The target, bacterial UPF0102 protein CEN88_357: MGDARKILGFRGEKRAVQFLVRKNYQILDQNLRLKFGEIDILAADGDDIVIVEVKTKTGDEMGNPLEQIDKKKRKKLLLLAREIYRLYPDRNIRIDAIGIEDNKIDHIKNAVGFE

The starting binder, a nanobody: QVQLVESGGGLVQPRGSLRLSCAASGFSVSEAAMSWYRQAPGKEREMVSTITAIRGIPNYSDSVKGRFTISRDNAKNTVYLHMNSLKPEDTAVYYCNAYDPRGNPWGQGTQVTVSS

The two are predicted to dock like this:
């Protein structure tokens, strides 16, 4: 059971990377460990530095996977964004989500706001 | 001063091979995300391959996956693009790019022409 979930997450992140590459994003880092947690994918979209959270689902009962970034995860992502801002203070920092479900990939830009 | 200098382009026959080099100065290639882009006449610039900082995780566009390999040599401070099974569709000016907190420099490009 743990092996199946780990393999699903790995394949989902690989698919998310390929999706971003097709959109001409530059992949800056993957599974980047920082003080307050781990960033799945760090990418550049032109002048924007993009923190990408990858959500892989198999038809669970929680509905839209991208609408389910809970308050705890949102807080962690905002802390990670502050760490990235310290590295790139002259860049715009954006937090996106990529939802992967079977044969579908959904990309939501600015899935987490800073306000 | 940060600079990138591409070399190794040229005229090659279909199914041929070529190695492009991107020599960096002013920063370490191991501390920046390094990428190869290409631009054919009249088309938008597109990413070909990237290699992440530190751990050096490579990624490729679908059009070159399995044929091209990105690598780096930290001792020479150089990134390579090994191109195999070349096709006329690979004809373009190839550009090296670095993404680093200090800047996002581009090289001037090197022409690759695959004869029809």
């Amino acid at each position: 059971m743990g092996d199946a979930r780990k393999i699903l997450g790995f394949r989902g992140e690989k698919r998310a990377v390929q999706f971003l590459v097709r959109k001409n994003y530059q992949i800056l880092d993957q599974n980047l460990r920082l003080k307050f947690g781990e960033i799945d994918i760090l990418a550049a979209d032109g002048d924007d530095i993009v923190i990408v959270e990858v959500k892989t689902k198999t038809g669970d009962e929680m509905g839209n996977p991208l609408e389910q970034i809970d308050k705890k995860k949102r807080k962690k992502l905002l802390l990670l964004a502050r760490e990235i801002y310290r590295l790139y203070p002259d860049r715009n920092i954006r937090i996106d989500a990529i939802g992967i479900e079977d044969n579908k990939i959904d990309h939501i830009k600015n899935a987490v706001g800073f306000e | 001063q940060v600079q990138l200098v591409e070399s190794g382009g040229g005229l090659v026959q279909p199914r041929g091979s070529l190695r492009l080099s991107c020599a960096a100065s002013g920063f370490s290639v191991s501390e920046a995300a390094m990428s190869w882009y290409r631009q054919a006449p009249g088309k938008e610039r597109e990413m070909v391959s990237t290699i992440t900082a530190i751990r050096g995780i490579p990624n490729y566009s679908d059009s070159v996956k399995g044929r091209f390999t990105i690598s780096r040599d930290n001792a020479k401070n150089t990134v390579y693009l090994h191109m195999n099974s070349l096709k006329p569709e690979d004809t373009a000016v190839y550009y090296c790019n670095a993404y680093d907190p200090r800047g996002n420099p581009w090289g001037q490009g090197t022409q690759v022409t695959v004869s029809s």

The site centres on target strand residues Q26 to Q30, flanked by helical V17 and V21 and by a patch including A44, I49, Y88 and R91. Numbering is sequential along each chain, and replacements always refer to the binder. Structures and binding outcomes alike are in silico predictions, not measurements.

True or false: T50W+Y99E is predicted to bind less tightly than the starting design. True, far less tightly. Originally, CDR2's T50 rests on target I27, while CDR3's Y99 lies against target Q26, L28, A44, I49, Y88 and R91. The variant cannot be placed reliably; a carboxylate may suit that largely nonpolar patch poorly, or tryptophan may crowd the strand.

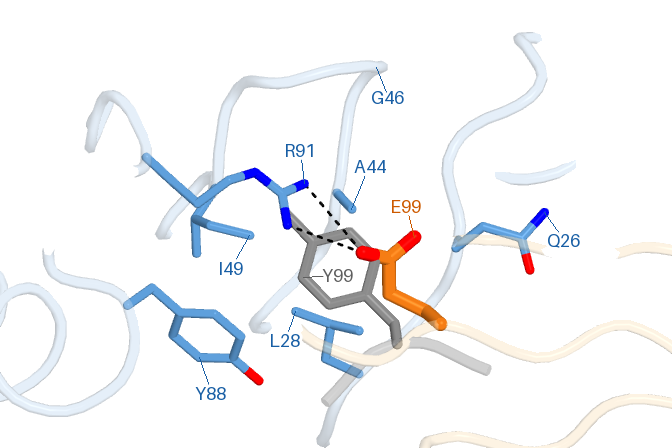
Y99E near target L28, I49 and Y88, with the old side chain gray, the new one orange and target residues blue. Each close-up shows one of several predicted models, with close polar atoms joined by dashes; the description keeps to bonds found in a majority of the models.

Could you tell me whether R55N+Y99F improves affinity? No, predicted affinity drops sharply, and no dependable pose emerges. The binder gives up R55's salt bridge to target D29 and Y99's hydrogen bond to target R91, and this step cannot separate their effects.

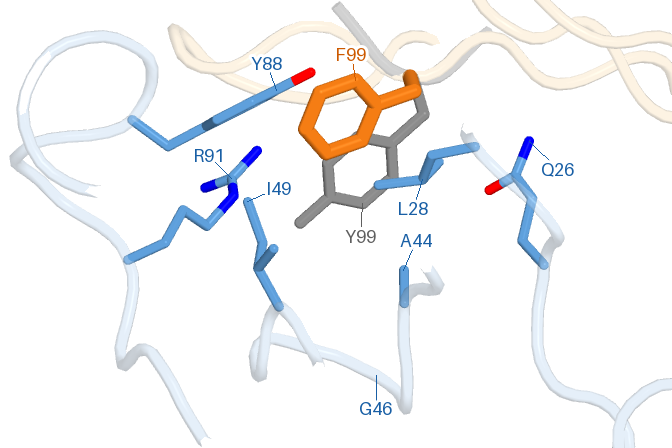
Y99F, overlaid on the earlier pose, near target L28, Y88 and R91.

With A53Y+N59Y, would the binder hold on more firmly? No, far less firmly in the prediction. In CDR2, A53 grazes target L28, while N59 touches target V17 and hydrogen-bonds to Q30. Two large rings may not fit, though there is no trustworthy structure to show it.

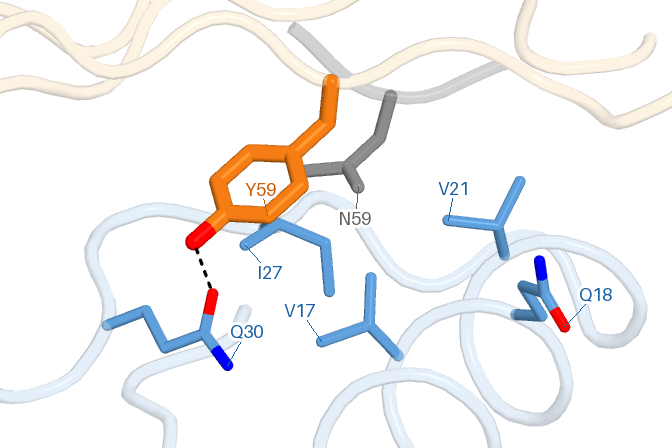
N59Y near target V17, V21 and Q30.

True or false: I57R+Y99R weakens binding. True, predicted binding is much weaker, with the pose unresolved. Binder I57 normally leans on target Q30. Arginine at 99 removes the aromatic ring and may bring an unwelcome positive charge near target R91.

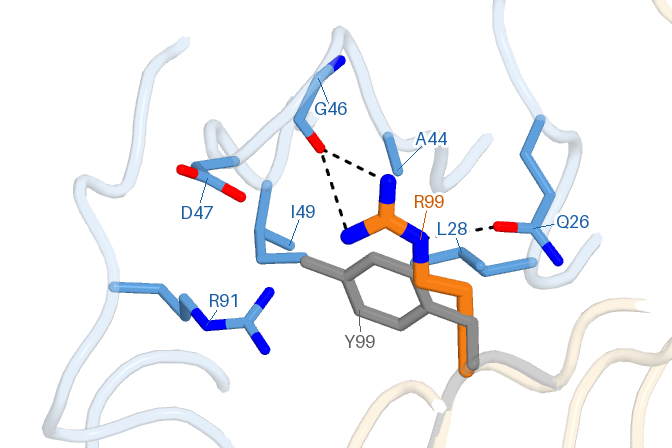
Y99R near target L28, D47 and R91.

Does P101L+G103E improve affinity? No, computed affinity drops. In CDR3, L101 keeps proline's contact with target Y88, reaches I49 and adds a backbone hydrogen bond to R91. Binder position 103 only skims target R91 either way. These contacts do not explain the decline.

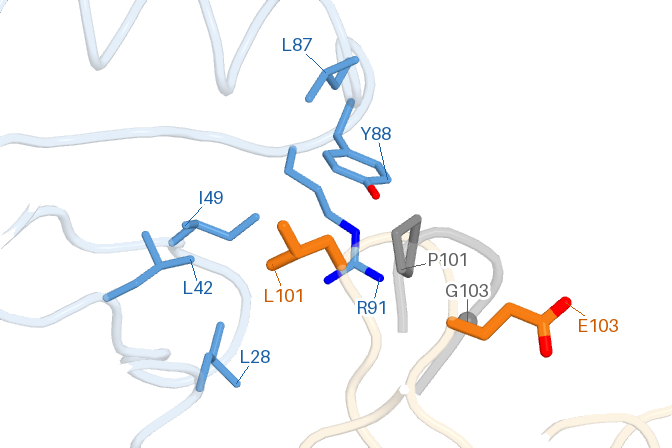
P101L+G103E near target I49, Y88 and R91.

Would A53I+I54R give a firmer hold? Yes, the modelled hold is firmer, and this becomes the best design so far. Where alanine only brushes target L28, I53 packs against it, and their backbones hydrogen-bond. Binder position 54, previously without a steady partner, forms a salt bridge with target D29. Either CDR2 replacement, or both, could supply the gain.

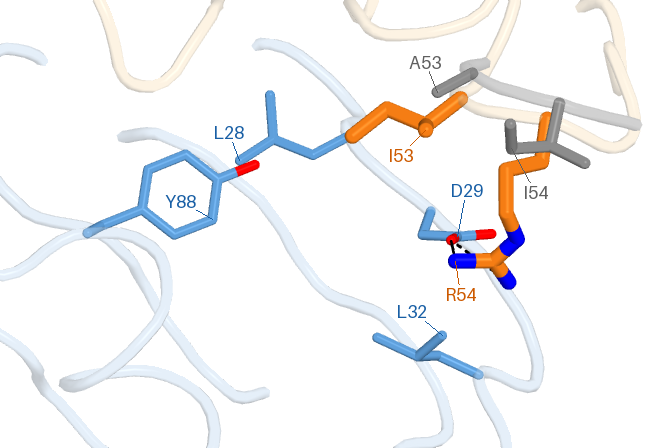
A53I+I54R near target L28, D29 and L32.

True or false: T52I+I53E binds less tightly than the best design so far. True, far less tightly, as modelled. Binder I52 lacks threonine's contact with target I27, and E53 leaves target L28 to hydrogen-bond with Y88. The pose shifts, making new framework contacts but breaking hydrogen bonds to target N24 and Q26. This suggests that CDR2 helps align the binder along the strand.

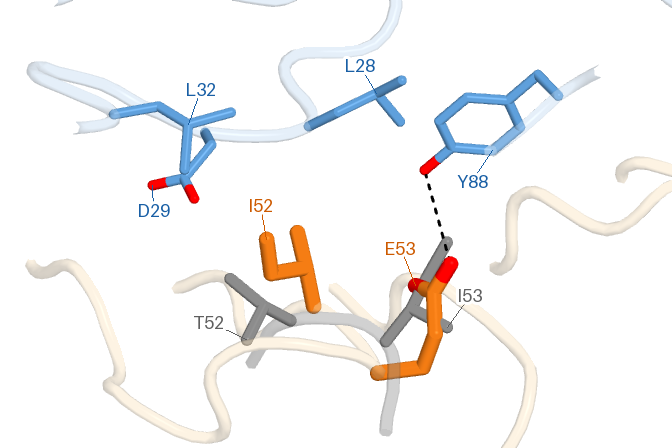
T52I+I53E near target L28, D29 and Y88, with the old binder overlaid on the new pose.

Can you say whether A33S+S35Y improves affinity? No, predicted affinity falls. Both CDR1 positions give up hydrogen bonds to target Q26: S33 instead bonds to the backbone of target L28, and Y35 to that of target I27. Binder Y37 picks up target Q26, but binder T52 loses target I27, so accommodating the bulky ring may disturb nearby packing.

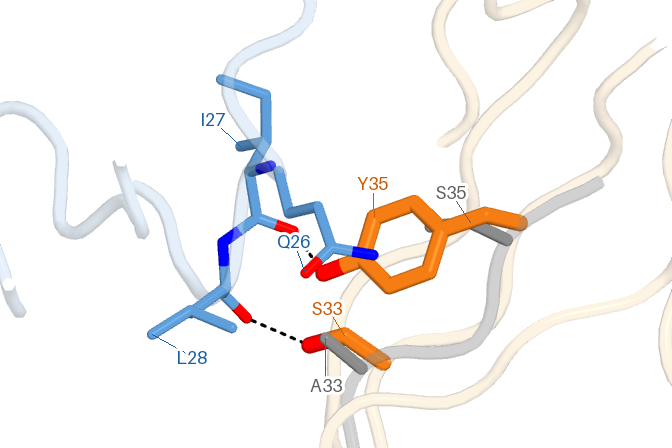
A33S+S35Y near target Q26, I27 and L28.

Given T52N+Y99A, would the binder grip more firmly? No, the computed grip is far weaker, with no reliable pose. Binder T52 ordinarily sits against target I27, L28 and D29. Asparagine may fit there less snugly, and alanine is probably too short to cover the patch beneath binder Y99.

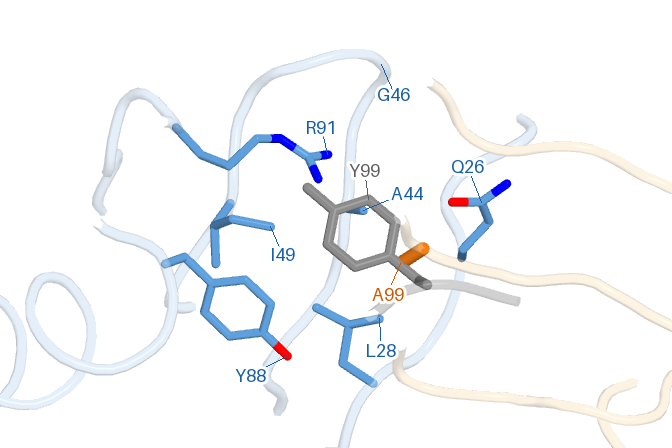
Y99A near target L28, A44, I49 and Y88.

True or false: I53N+N59E loosens binding. True, and the predicted loss is large. Binder N53 retains the backbone hydrogen bond to target L28 but loses the nonpolar packing. Binder E59 keeps asparagine's contacts with target V17 and Q30. The missing packing is a plausible cause, although the new charge may also cost something.

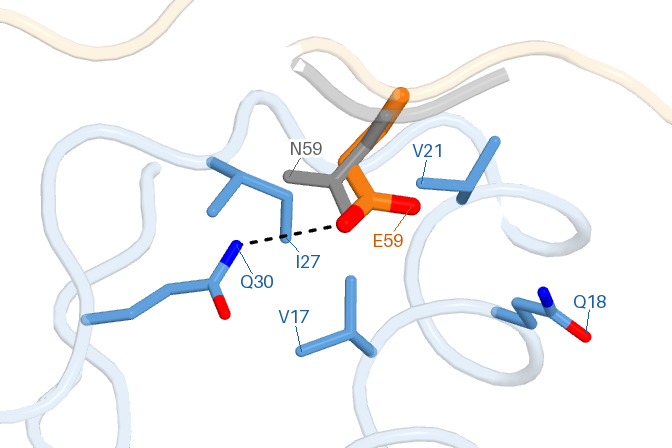
N59E near target V17, Q18 and Q30.

Is affinity improved by Y99G+N104D? No, modelled affinity drops steeply. Without a side chain, binder G99 scarcely reaches target Q26, L28 and Y88, while D104 loses asparagine's faint contact with target Q26 and R91. Uncovering the broad patch under the ring probably matters most.

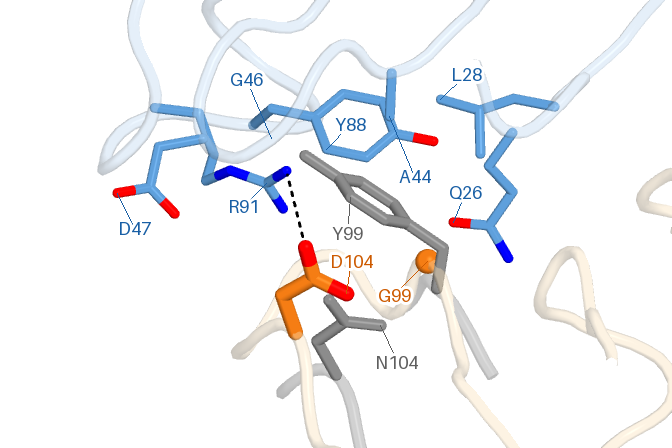
Y99G+N104D near target Q26, L28, Y88 and R91.

Would the binder hold on more firmly with R55G+Y99F? Yes, more firmly by prediction, and both replacements carry forward. Binder F99 covers the same patch as tyrosine without the hydrogen bond to target R91, suggesting that the ring matters more than the hydroxyl. Binder G55 drops arginine's hydrogen bonds to the target backbone at Q30 and N31, and R54 trades its salt bridge with target D29 for packing and a backbone hydrogen bond. Y99F also appears in the unfavorable R55N+Y99F, so context counts: glycine's flexibility or the neighboring I53 and R54 may make the difference.

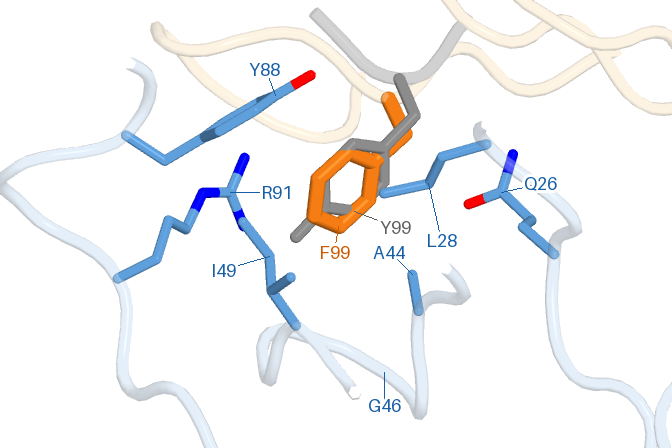
Y99F near target L28, I49, Y88 and R91.

True or false: I57E+N59S binds less tightly than the best design so far. True, it is predicted to bind less tightly. Binder E57 hardly meets target Q30, where isoleucine packs, and S59 loses asparagine's hydrogen bond to that residue and most contact with target V17. Other polar contacts rearrange, but the thinning of this edge may explain the drop.

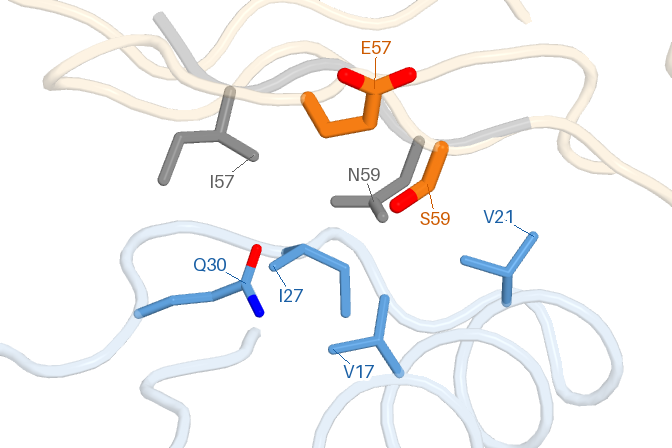
I57E+N59S near target V17, V21 and Q30.

Could you tell me whether S35K+I53T raises affinity? No, computed affinity falls a long way. Binder K35 still touches target Q26 but lacks serine's hydrogen bond, and T53 exchanges packing on target L28 for another hydrogen bond to its backbone. Framework M47 also loses target N24 and Q26, perhaps because the long lysine holds the surfaces apart.

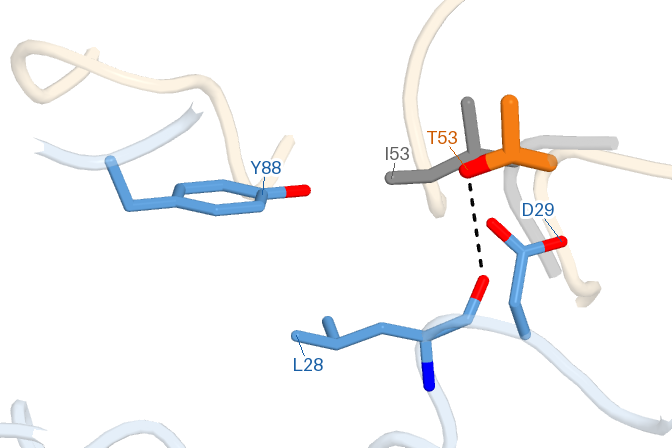
I53T near target L28, D29 and Y88.

With T50N+N97K, would the hold be firmer? Yes, the predicted hold is firmer, making this the best design so far. In CDR2, N50 keeps threonine's packing against target I27 and adds a hydrogen bond to its backbone. In CDR3, K97 lies against target Q26 instead of hydrogen-bonding to it. An amide is a natural partner for an exposed strand edge, but neither replacement is tested alone.

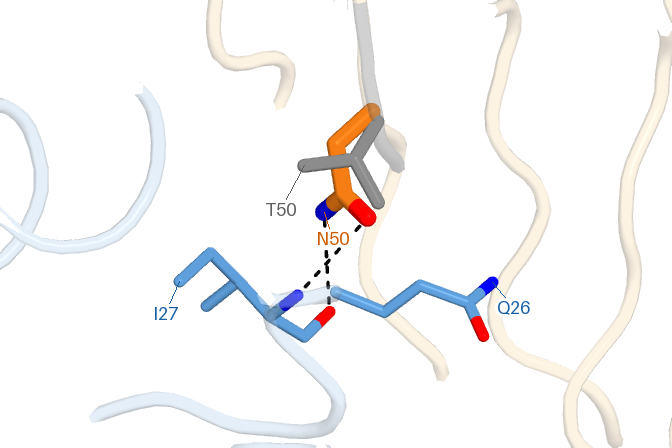
T50N near target Q26 and I27.

True or false: I53Y+P101G weakens binding. True, modelled binding is weaker. Binder Y53 preserves the backbone pairing with target L28 without isoleucine's packing, and G101 largely loses proline's contact with target Y88. Hydrogen bonds to target R91 from binder D100 and N104 give way to one from R102. Lost packing and a floppier CDR3 may both contribute.

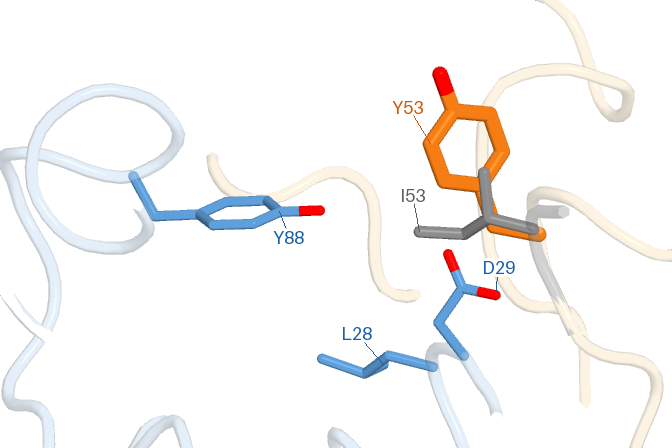
I53Y near target L28, D29 and Y88.

Does S35R+N104F improve affinity? No, predicted affinity drops greatly, and the binder finds no convincing placement. Before the change, its S35 hydrogen-bonds to target Q26, and its N104 to target D47 and R91. Phenylalanine's side chain cannot make such bonds, and arginine may be too long for serine's place.

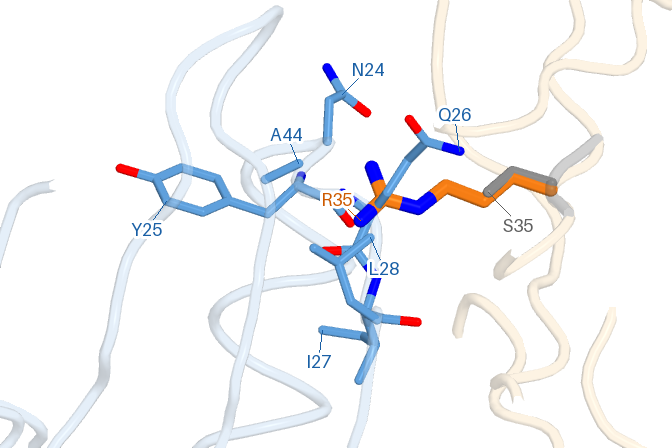
S35R, overlaid on the earlier pose, near target Q26, I27 and L28.

Would S35R+P101A give a firmer grip? No, the computed grip is far weaker, and the pose is again uncertain. Alanine removes the proline ring that meets target Y88. Still, tyrosine, lysine and arginine at binder position 35 all accompany losses, suggesting little room beside target Q26.

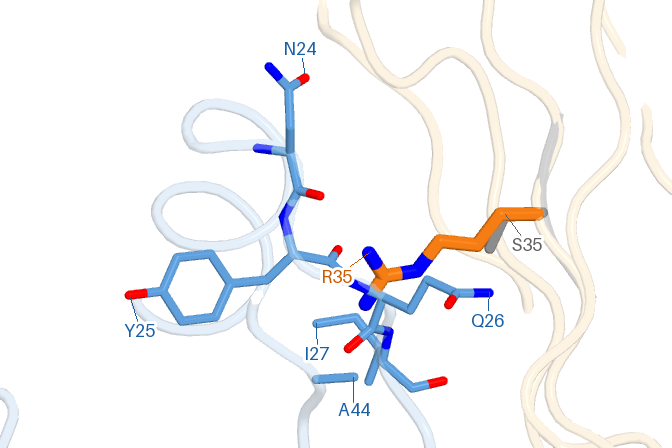
S35R, overlaid on the earlier pose, near target N24, Y25 and Q26.

The best design overall carries T50N+A53I+I54R+R55G+N97K+Y99F. Its interface is confidently modelled, and it is predicted to bind far more tightly than the starting design.

Its sequence: QVQLVESGGGLVQPRGSLRLSCAASGFSVSEAAMSWYRQAPGKEREMVSNITIRGGIPNYSDSVKGRFTISRDNAKNTVYLHMNSLKPEDTAVYYCKAFDPRGNPWGQGTQVTVSS

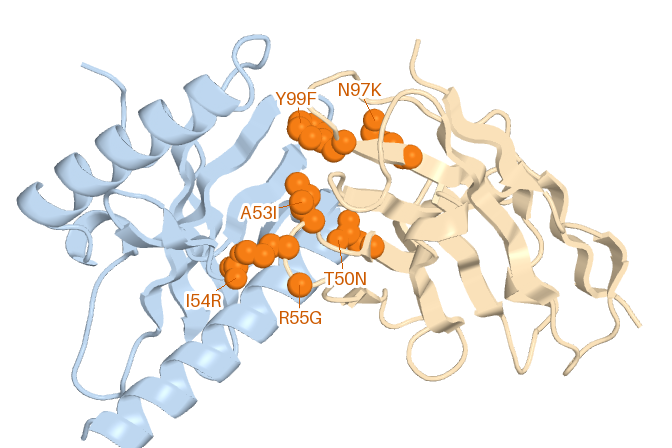
The final complex, with the target pale blue, the binder pale orange and side chains that differ from the start as orange spheres.

The predictions favor a binder that follows the target strand from Q26 to Q30, combining backbone hydrogen bonds with side-chain packing. In CDR2, that means an amide at 50 for target I27, threonine at 52, a branched nonpolar isoleucine at 53 on target L28, and arginine at 54 beside target D29, with glycine acceptable at 55. Binder I57 and N59 cover target Q30, with N59 also reaching target V17, while framework M47 lies against target V21 and N24.

In CDR3, they favor an aromatic ring at 99 over target L28, A44, I49 and Y88, proline at 101 against target Y88, and a neutral amide at 104 for target D47 and R91. Target Q26 is well served by a small hydrogen-bonding serine at binder position 35, with lysine at 97 alongside.

They disfavor bulk at 35, charged or tiny residues at 99, polar or aromatic residues at 53, and the replacements tried at 52, 57, 59 and 101. Because every step changes two residues, each of these single-position preferences remains an inference.